The target is a winged helix DNA-binding protein from Hyphomicrobiales.

Target sequence: MENERSRSRETIGQIITNVARLWRRTANERLDRCGLSHAMAMPLLALWQLGREARQGAVAEQAGLEGPSLVRLIDLLVAEGLVARREDPSDRRAKIVSLTKEGEARMKTINAVLAELRHELVSLIGDEELETASAVLRRIQTELANKLGDG

Starting binder sequence: SRRRAIKIVARAILIFAEILRRDGDEDVLDLDEELIDKIARGEPVTYEELERFFSKNPEMLRYIINFLREMAKHDPDYKEAYDLAKEFE

Predicted complex (target, then binder):
Amino acid sequence: MENERSRSRETIGQIITNVARLWRRTANERLDRCGLSHAMAMPLLALWQLGREARQGAVAEQAGLEGPSLVRLIDLLVAEGLVARREDPSDRRAKIVSLTKEGEARMKTINAVLAELRHELVSLIGDEELETASAVLRRIQTELANKLGDG
Amino acid sequence: SRRRAIKIVARAILIFAEILRRDGDEDVLDLDEELIDKIARGEPVTYEELERFFSKNPEMLRYIINFLREMAKHDPDYKEAYDLAKEFE
Repeated sequence: MENERSRSRETIGQIITNVARLWRRTANERLDRCGLSHAMAMPLLALWQLGREARQGAVAEQAGLEGPSLVRLIDLLVAEGLVARREDPSDRRAKIVSLTKEGEARMKTINAVLAELRHELVSLIGDEELETASAVLRRIQTELANKLGDG
Repeated sequence: SRRRAIKIVARAILIFAEILRRDGDEDVLDLDEELIDKIARGEPVTYEELERFFSKNPEMLRYIINFLREMAKHDPDYKEAYDLAKEFE
């Protein structure tokens, strides 16, 4: 009893970390296999979250990327017609980046590929088991968010 | 097979209905909630039901075709689904 509880406490953090890492790897491989580049997906998501248009520096911050890495990715997205770039009229040294219609469509395709991957994963799990696991993870997520919000 | 392709296309409707609702783009679509619920329940869908749905939702059809094209790069079942979806274009 005590050893089982102690073992669960020791492994739950490792399990969460490993699942998150494996999910990211699997999702990235699926996107790359479909020709959708997971690296380019990050700035597209960041632009969507910022209202589909933002200063390039804000996109880097939102995406958690260094400025030079973001510039390189934005160049690629512009070349593919997924993002447009222009000078900020209030500061000519700043760049504004925005999603094109094709960029929005690409983001929806990315989300659909990932939705199908999630379906493949959970289809191997019984409904009751999945509901229980989800409830436990949501409770953990809430508690962690509360601890971090103590600021 | 054609039955499998219909099932894949029908499931894509479910996927994109969710994405569009979450993204706030639902207003531009004429969604057949009865058909979507039918798909969610796993009930068989006919070619004619798909045809009627896509005639009212050409933008979703474009999204679905794009998705199926990318999935088909690595899965032959999605190639058949892509070909089927193109019939509605």

All structures and binding outcomes here are computed predictions, not laboratory measurements.

## Positions 25 and 63

Q: Binder Asp25 forms a salt bridge with target Lys108, while binder Tyr63 rests against that lysine and target Ala105. Does p.Asp25Phe/p.Tyr63Gln weaken the interaction?

A: Yes, predicted binding falls sharply, and the starting design remains the incumbent. No reliable bound arrangement emerges. Removing both a loop charge and a helix 4 ring from around the lysine may be responsible, but their effects cannot be separated.

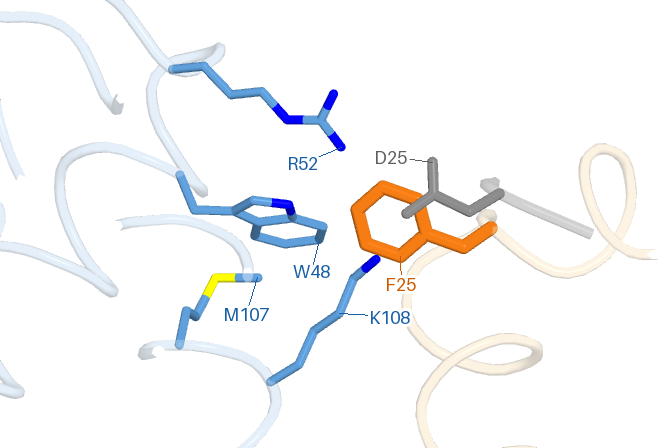
The p.Asp25Phe edit, with the old side chain gray, the new one orange, and target Trp48, Arg52, Met107 and Lys108 blue. The close-ups each come from a single predicted structure, whose polar contacts are dashed; the description keeps to bonds found in a majority of the models.

## Position 11

Q: Arg11, in binder helix 1, makes a salt bridge to target Glu116 and both touches and hydrogen-bonds to target His119. Plainly, does p.Arg11Leu help or harm?

A: It harms predicted binding severely, and the variant cannot be placed with confidence. Leucine's side chain offers neither charge nor hydrogen bonds, which suggests that arginine's polar tip matters here.

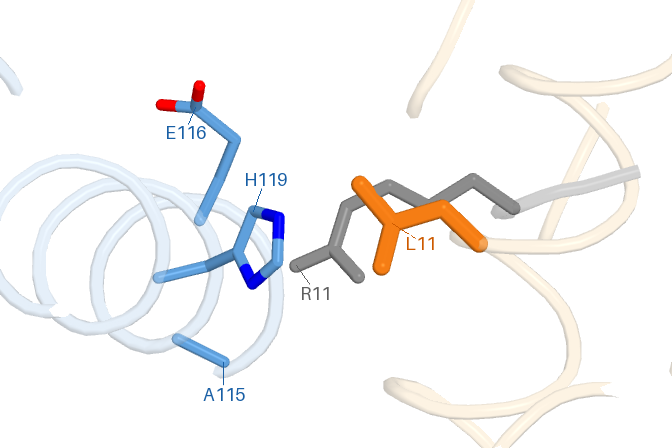
The p.Arg11Leu edit beside target Ala115, Glu116 and His119.

## Positions 63 and 71

Q: In binder helix 4, Tyr63 covers target Ala105 and Lys108, and Met71 meets target Val113. Is p.Tyr63Ala/p.Met71Glu a good idea or a bad one?

A: Bad idea; modelled binding plunges, leaving no trustworthy complex. Alanine removes a broad packing surface, and glutamate brings charge to a nonpolar contact. Either could explain the loss.

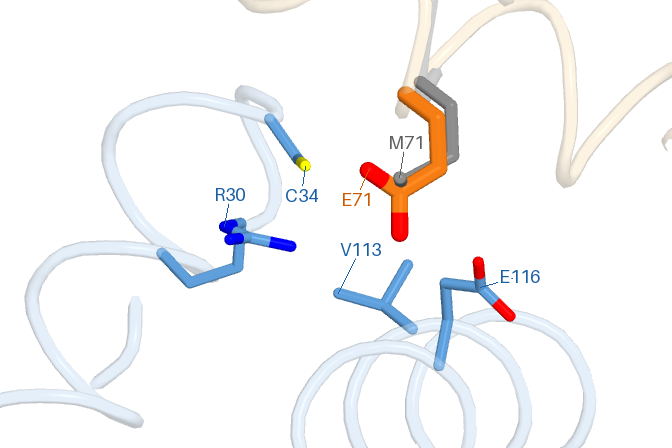
The p.Met71Glu edit with target Arg30, Cys34, Val113 and Glu116.

## Positions 66 and 74

Q: Also in binder helix 4, Asn66 grazes target Ala105 and Thr109, and His74 lies against target Arg33 and Cys34. Does p.Asn66Asp/p.His74Leu weaken the interaction?

A: No, it is predicted to tighten, and both edits enter the incumbent. Asp66 only brushes target Thr109. Leu74 keeps histidine's partners and adds target Arg30, while binder Lys73 gains a hydrogen bond to the backbone of target Cys34. Leucine may suit the cysteine and the arginines' hydrocarbon stems, though neither edit can take sole credit.

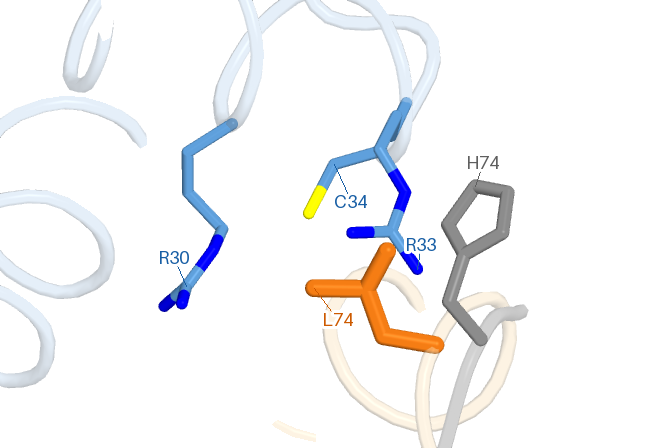
The p.His74Leu edit beside target Arg30, Arg33 and Cys34.

## Positions 19 and 78

Q: Ile19 in binder helix 1 touches target Asn111 and Ala112. Tyr78 in binder helix 5 leans on target Glu116 and hydrogen-bonds to it. Does p.Ile19Gln/p.Tyr78Lys help or harm?

A: It harms computed binding. Gln19 contacts target Lys108 and hydrogen-bonds to its backbone, but binder Leu20 loses touch with that lysine. Lys78 forms a salt bridge with target Glu116. The new polar links apparently fail to repay the lost packing.

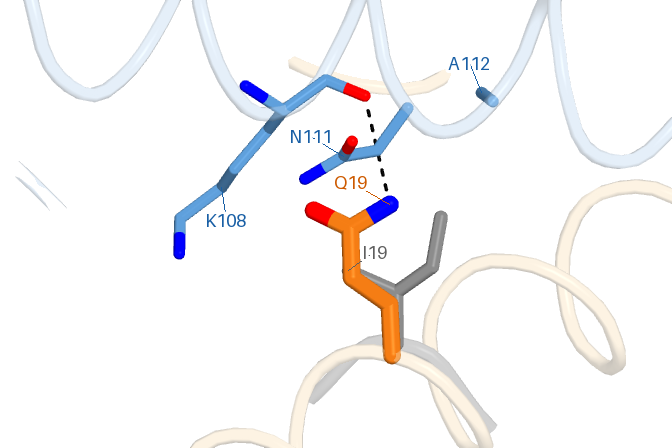
The p.Ile19Gln edit with target Lys108, Asn111 and Ala112.

## Positions 11 and 67

Q: Binder Arg11 pairs with target Glu116 and touches target His119; Phe67 in binder helix 4 sits on target Ala112, Val113 and Glu116. How about p.Arg11Tyr/p.Phe67Tyr, good idea or bad?

A: Bad idea; predicted binding drops. Tyr11 hydrogen-bonds to target His119, and Tyr67 retains target Ala112 and Val113. Neither engages target Glu116, which also loses its hydrogen bond from binder Tyr78. A looser hold on this glutamate is a plausible cause.

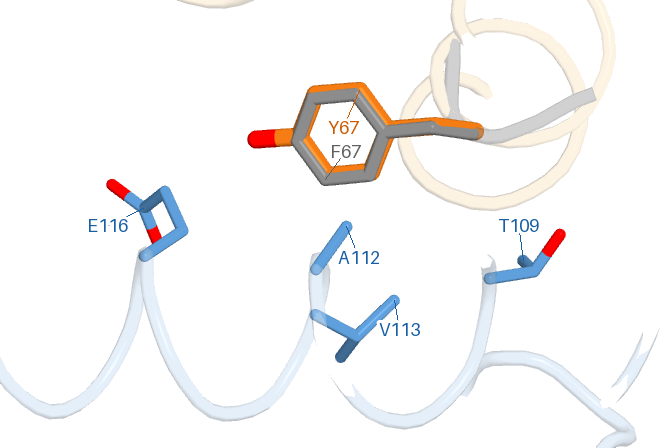
The p.Phe67Tyr edit against target Thr109, Ala112, Val113 and Glu116.

## Positions 72 and 74

Q: In binder helix 4, Ala72 has no lasting target contact, while Leu74 meets target Arg30, Arg33 and Cys34. Does p.Ala72Gly/p.Leu74Val weaken the interaction?

A: No, the modelled interaction tightens, and this variant becomes the incumbent. Gly72 finds no stable partner, Val74 keeps only target Arg33 and Cys34, and binder Ile19 gains contact with target Lys108. A subtle shift in fit is possible, but the contacts do not clearly explain the gain or show which edit supplies it.

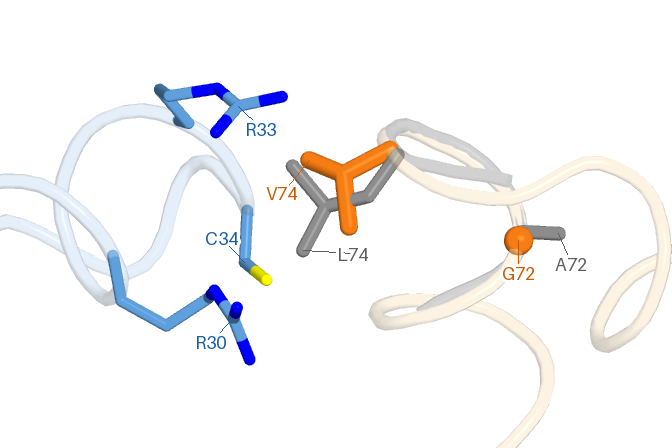
The p.Ala72Gly/p.Leu74Val edits with target Arg30, Arg33 and Cys34.

## Position 41

Q: Arg41, in binder helix 2, makes no sustained contact with the target. Put simply, does p.Arg41Lys help or harm?

A: Neither, really. Predicted binding holds steady, and the incumbent keeps arginine. Lysine is equally uninvolved, and preserving the charge away from the interface probably disturbs little.

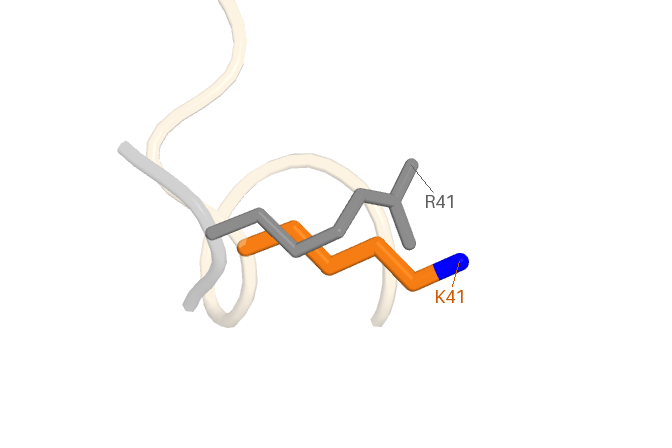
The p.Arg41Lys edit, with no target residue near enough to draw.

## Positions 63 and 78

Q: Binder Tyr63 lies over target Ala105 and Lys108, and binder Tyr78 holds target Glu116 through packing and a hydrogen bond. Good idea or bad: p.Tyr63Glu/p.Tyr78Ser?

A: Bad idea; expected affinity falls steeply. The binder settles in a different orientation, where Glu63 has no consistent partner and Ser78 hydrogen-bonds to target Arg72. One or both rings may help maintain the original placement.

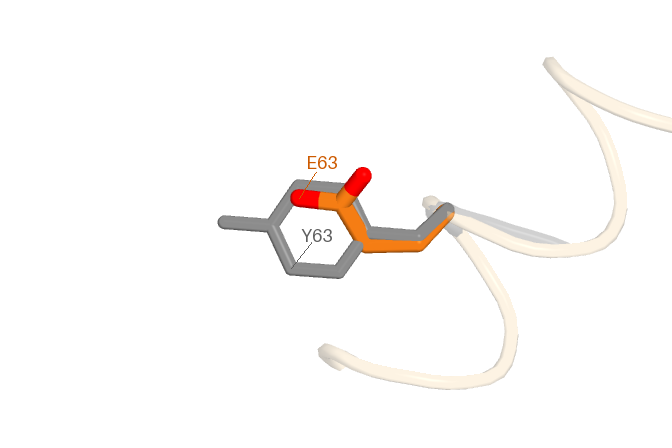
The p.Tyr63Glu edit, with the old binder overlaid on the new pose and no target residue close enough to show.

## Positions 25 and 74

Q: Asp25, in a binder loop, pairs with target Lys108, and binder Val74 touches target Arg33 and Cys34. Does p.Asp25Glu/p.Val74Ile weaken the interaction?

A: Yes, it is predicted to weaken greatly. Each edit adds just one carbon, yet no dependable complex results, so there are no contacts to explain the loss. A longer acid might fit the salt bridge poorly, but this pair does not isolate that effect.

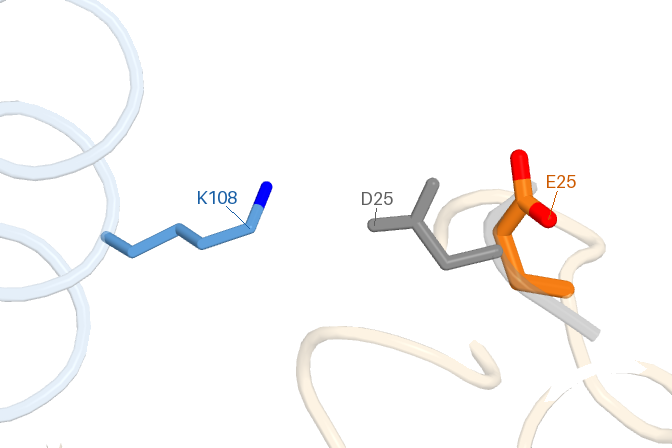
The p.Asp25Glu edit near target Lys108, with the variant overlaid on the earlier design's pose.

## Position 70

Q: Glu70, in binder helix 4, presses against target Leu36. Plainly, does p.Glu70Ala help or harm?

A: It helps predicted binding, and the edit joins the incumbent. Ala70 only skims target Cys34, Leu36, Thr109 and Val113, so added packing is an unlikely explanation. The benefit may come from withdrawing a charge from largely nonpolar surroundings, or from alanine's strong preference for helices.

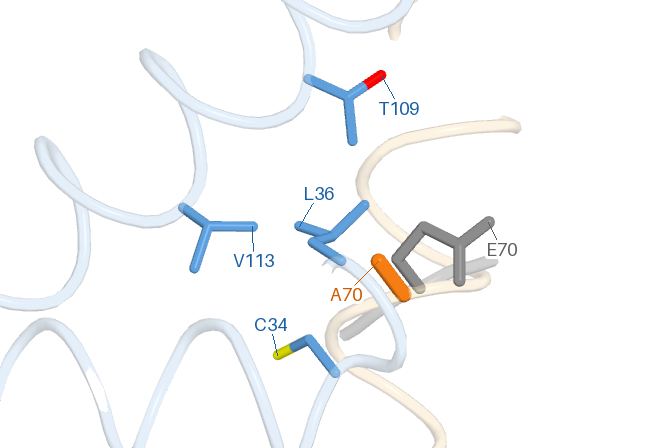
The p.Glu70Ala edit among target Cys34, Leu36, Thr109 and Val113.

## Positions 19 and 70

Q: Binder Ile19 rests on target Lys108, Asn111 and Ala112, while binder Ala70 brushes target Cys34, Leu36, Thr109 and Val113. Is p.Ile19Met/p.Ala70Glu a good idea or a bad one?

A: Bad idea; computed binding drops heavily. Met19 keeps the same partners and Glu70 contacts target Leu36 and Thr109, but binder Asp23 loses its salt bridge to target Lys108. Restoring glutamate probably undoes the previous gain, and the more flexible methionine may add a cost.

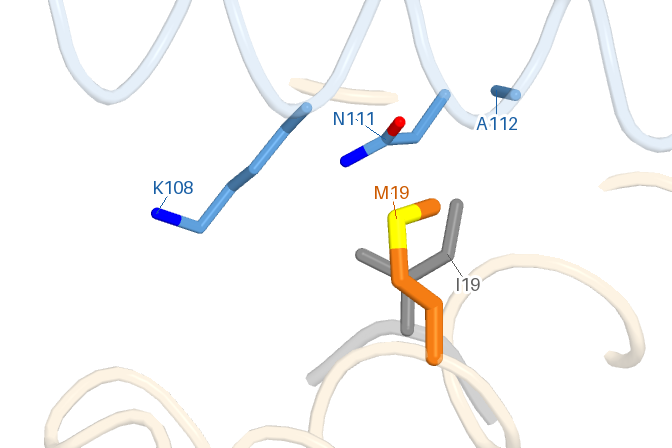
The p.Ile19Met edit beside target Lys108, Asn111 and Ala112.

## Positions 63 and 70

Q: Binder Tyr63 covers target Ala105 and Lys108, and binder Ala70 lightly meets target Cys34, Leu36, Thr109 and Val113. Does p.Tyr63Asp/p.Ala70Tyr weaken the interaction?

A: Yes, the modelled interaction weakens. Asp63 forms a salt bridge with target Lys108, Tyr70 lies on target Leu36 and Thr109 and hydrogen-bonds to target Arg106, and binder Ile15 reaches target Ala115. However, binder Ile19, Leu20 and Asp23 all lose their hold on the lysine. Disrupting that cluster may outweigh the additions.

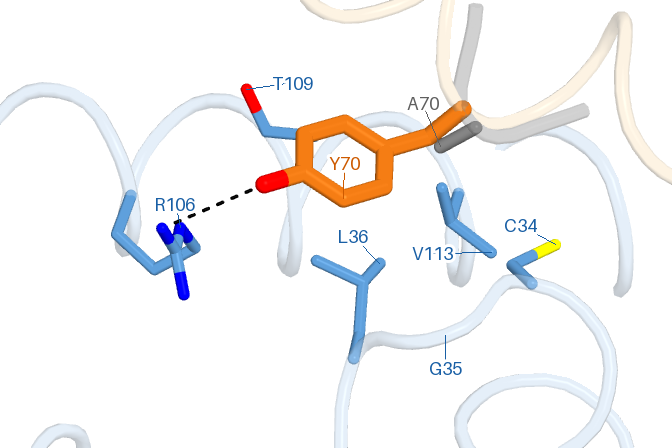
The p.Ala70Tyr edit with target residues including Leu36, Arg106 and Thr109.

## Position 67

Q: Binder Phe67 spans target Ala112, Val113 and Glu116. Does p.Phe67Gly help or harm?

A: It harms predicted binding greatly. Gly67 scarcely reaches target Thr109. Binder Ile15 and Met71 now touch target Glu116, and binder Asp25 comes near the like charge of target Glu104. Deleting the ring probably leaves a hollow in the interface, and glycine may also loosen the helix here.

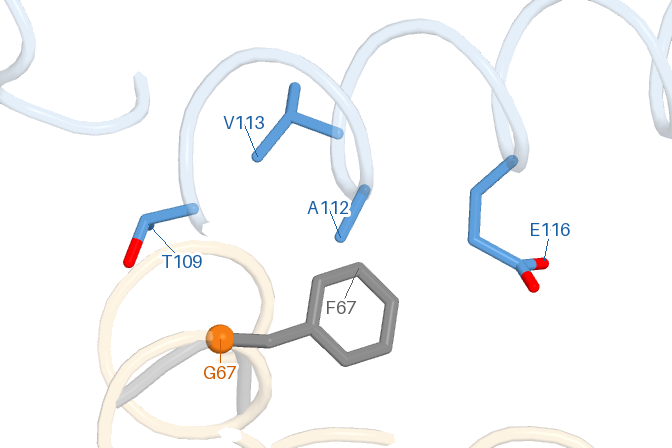
The p.Phe67Gly edit against target Thr109, Ala112, Val113 and Glu116.

## Position 11 again

Q: Binder Arg11 still bridges to target Glu116 and leans on target His119. So, p.Arg11Gln: good idea or bad?

A: Bad idea; expected affinity drops. Gln11 makes no lasting target contact, and binder Ile19 slips off target Lys108. Taken with the leucine and tyrosine variants, this suggests that the position needs arginine's reach and positive charge, beyond mere polarity.

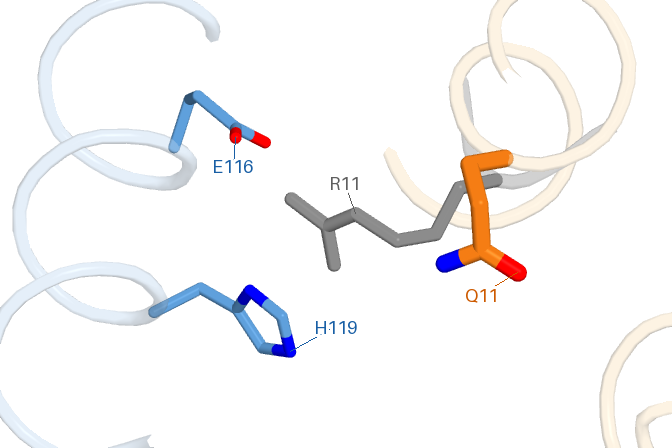
The p.Arg11Gln edit with target Glu116 and His119.

## Position 74

Q: Binder Val74 sits against target Arg33 and Cys34. Does p.Val74Ile alone weaken the interaction?

A: No, the predicted interaction is essentially unaffected, and the incumbent keeps valine. Ile74 retains both partners and adds target Arg30 without evident benefit. This tolerance points to p.Asp25Glu as the likelier problem in the earlier pair, although that variant also differs at binder position 70.

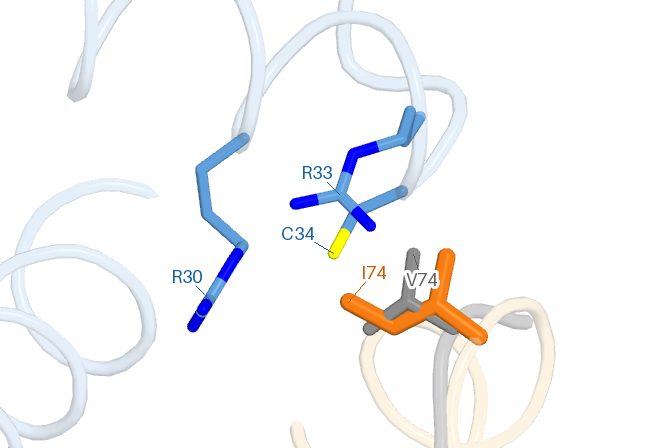
The p.Val74Ile edit beside target Arg30, Arg33 and Cys34.

## What the predictions favor

The best design carries p.Asn66Asp/p.Glu70Ala/p.Ala72Gly/p.His74Val. Its interface is confidently modelled, and it is predicted to bind far better than the starting design.

Final binder sequence: SRRRAIKIVARAILIFAEILRRDGDEDVLDLDEELIDKIARGEPVTYEELERFFSKNPEMLRYIIDFLRAMGKVDPDYKEAYDLAKEFE

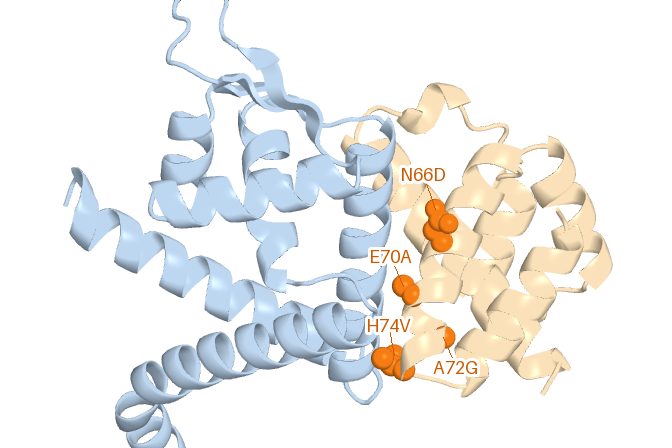
The whole final complex, with the target pale blue, the binder pale orange, and side chains that differ from the start as orange spheres.

The predictions favor a nonpolar core flanked by matched charges. On the binder, that means a large hydrophobic side chain, Phe67, over target Ala112 and Val113, with binder Ile15, Phe16, Ile19 and Met71 packed nearby. Target Lys108 is best served by binder Asp23 and Asp25 at its charged tip, with binder Phe16, Ile19, Leu20 and the aromatic Tyr63 alongside. Target Glu116 favors the binder's long, positive Arg11 and the hydrogen-bonding ring of Tyr78. Single edits support the roles of Arg11 and Phe67; the others rest on paired edits or contacts alone.

Near target Cys34 and Leu36, the predictions prefer a small, uncharged alanine at binder position 70 and accept a branched hydrophobic residue at 74, where valine and isoleucine fare about equally. The separate value of binder Asp66 and Gly72 is unknown.

The predictions argue against neutralizing binder position 11, emptying 67 or putting glutamate at 70. More tentatively, they discourage replacing binder Tyr63 or Tyr78, lengthening Asp25, or trading established packing for extra polar contacts.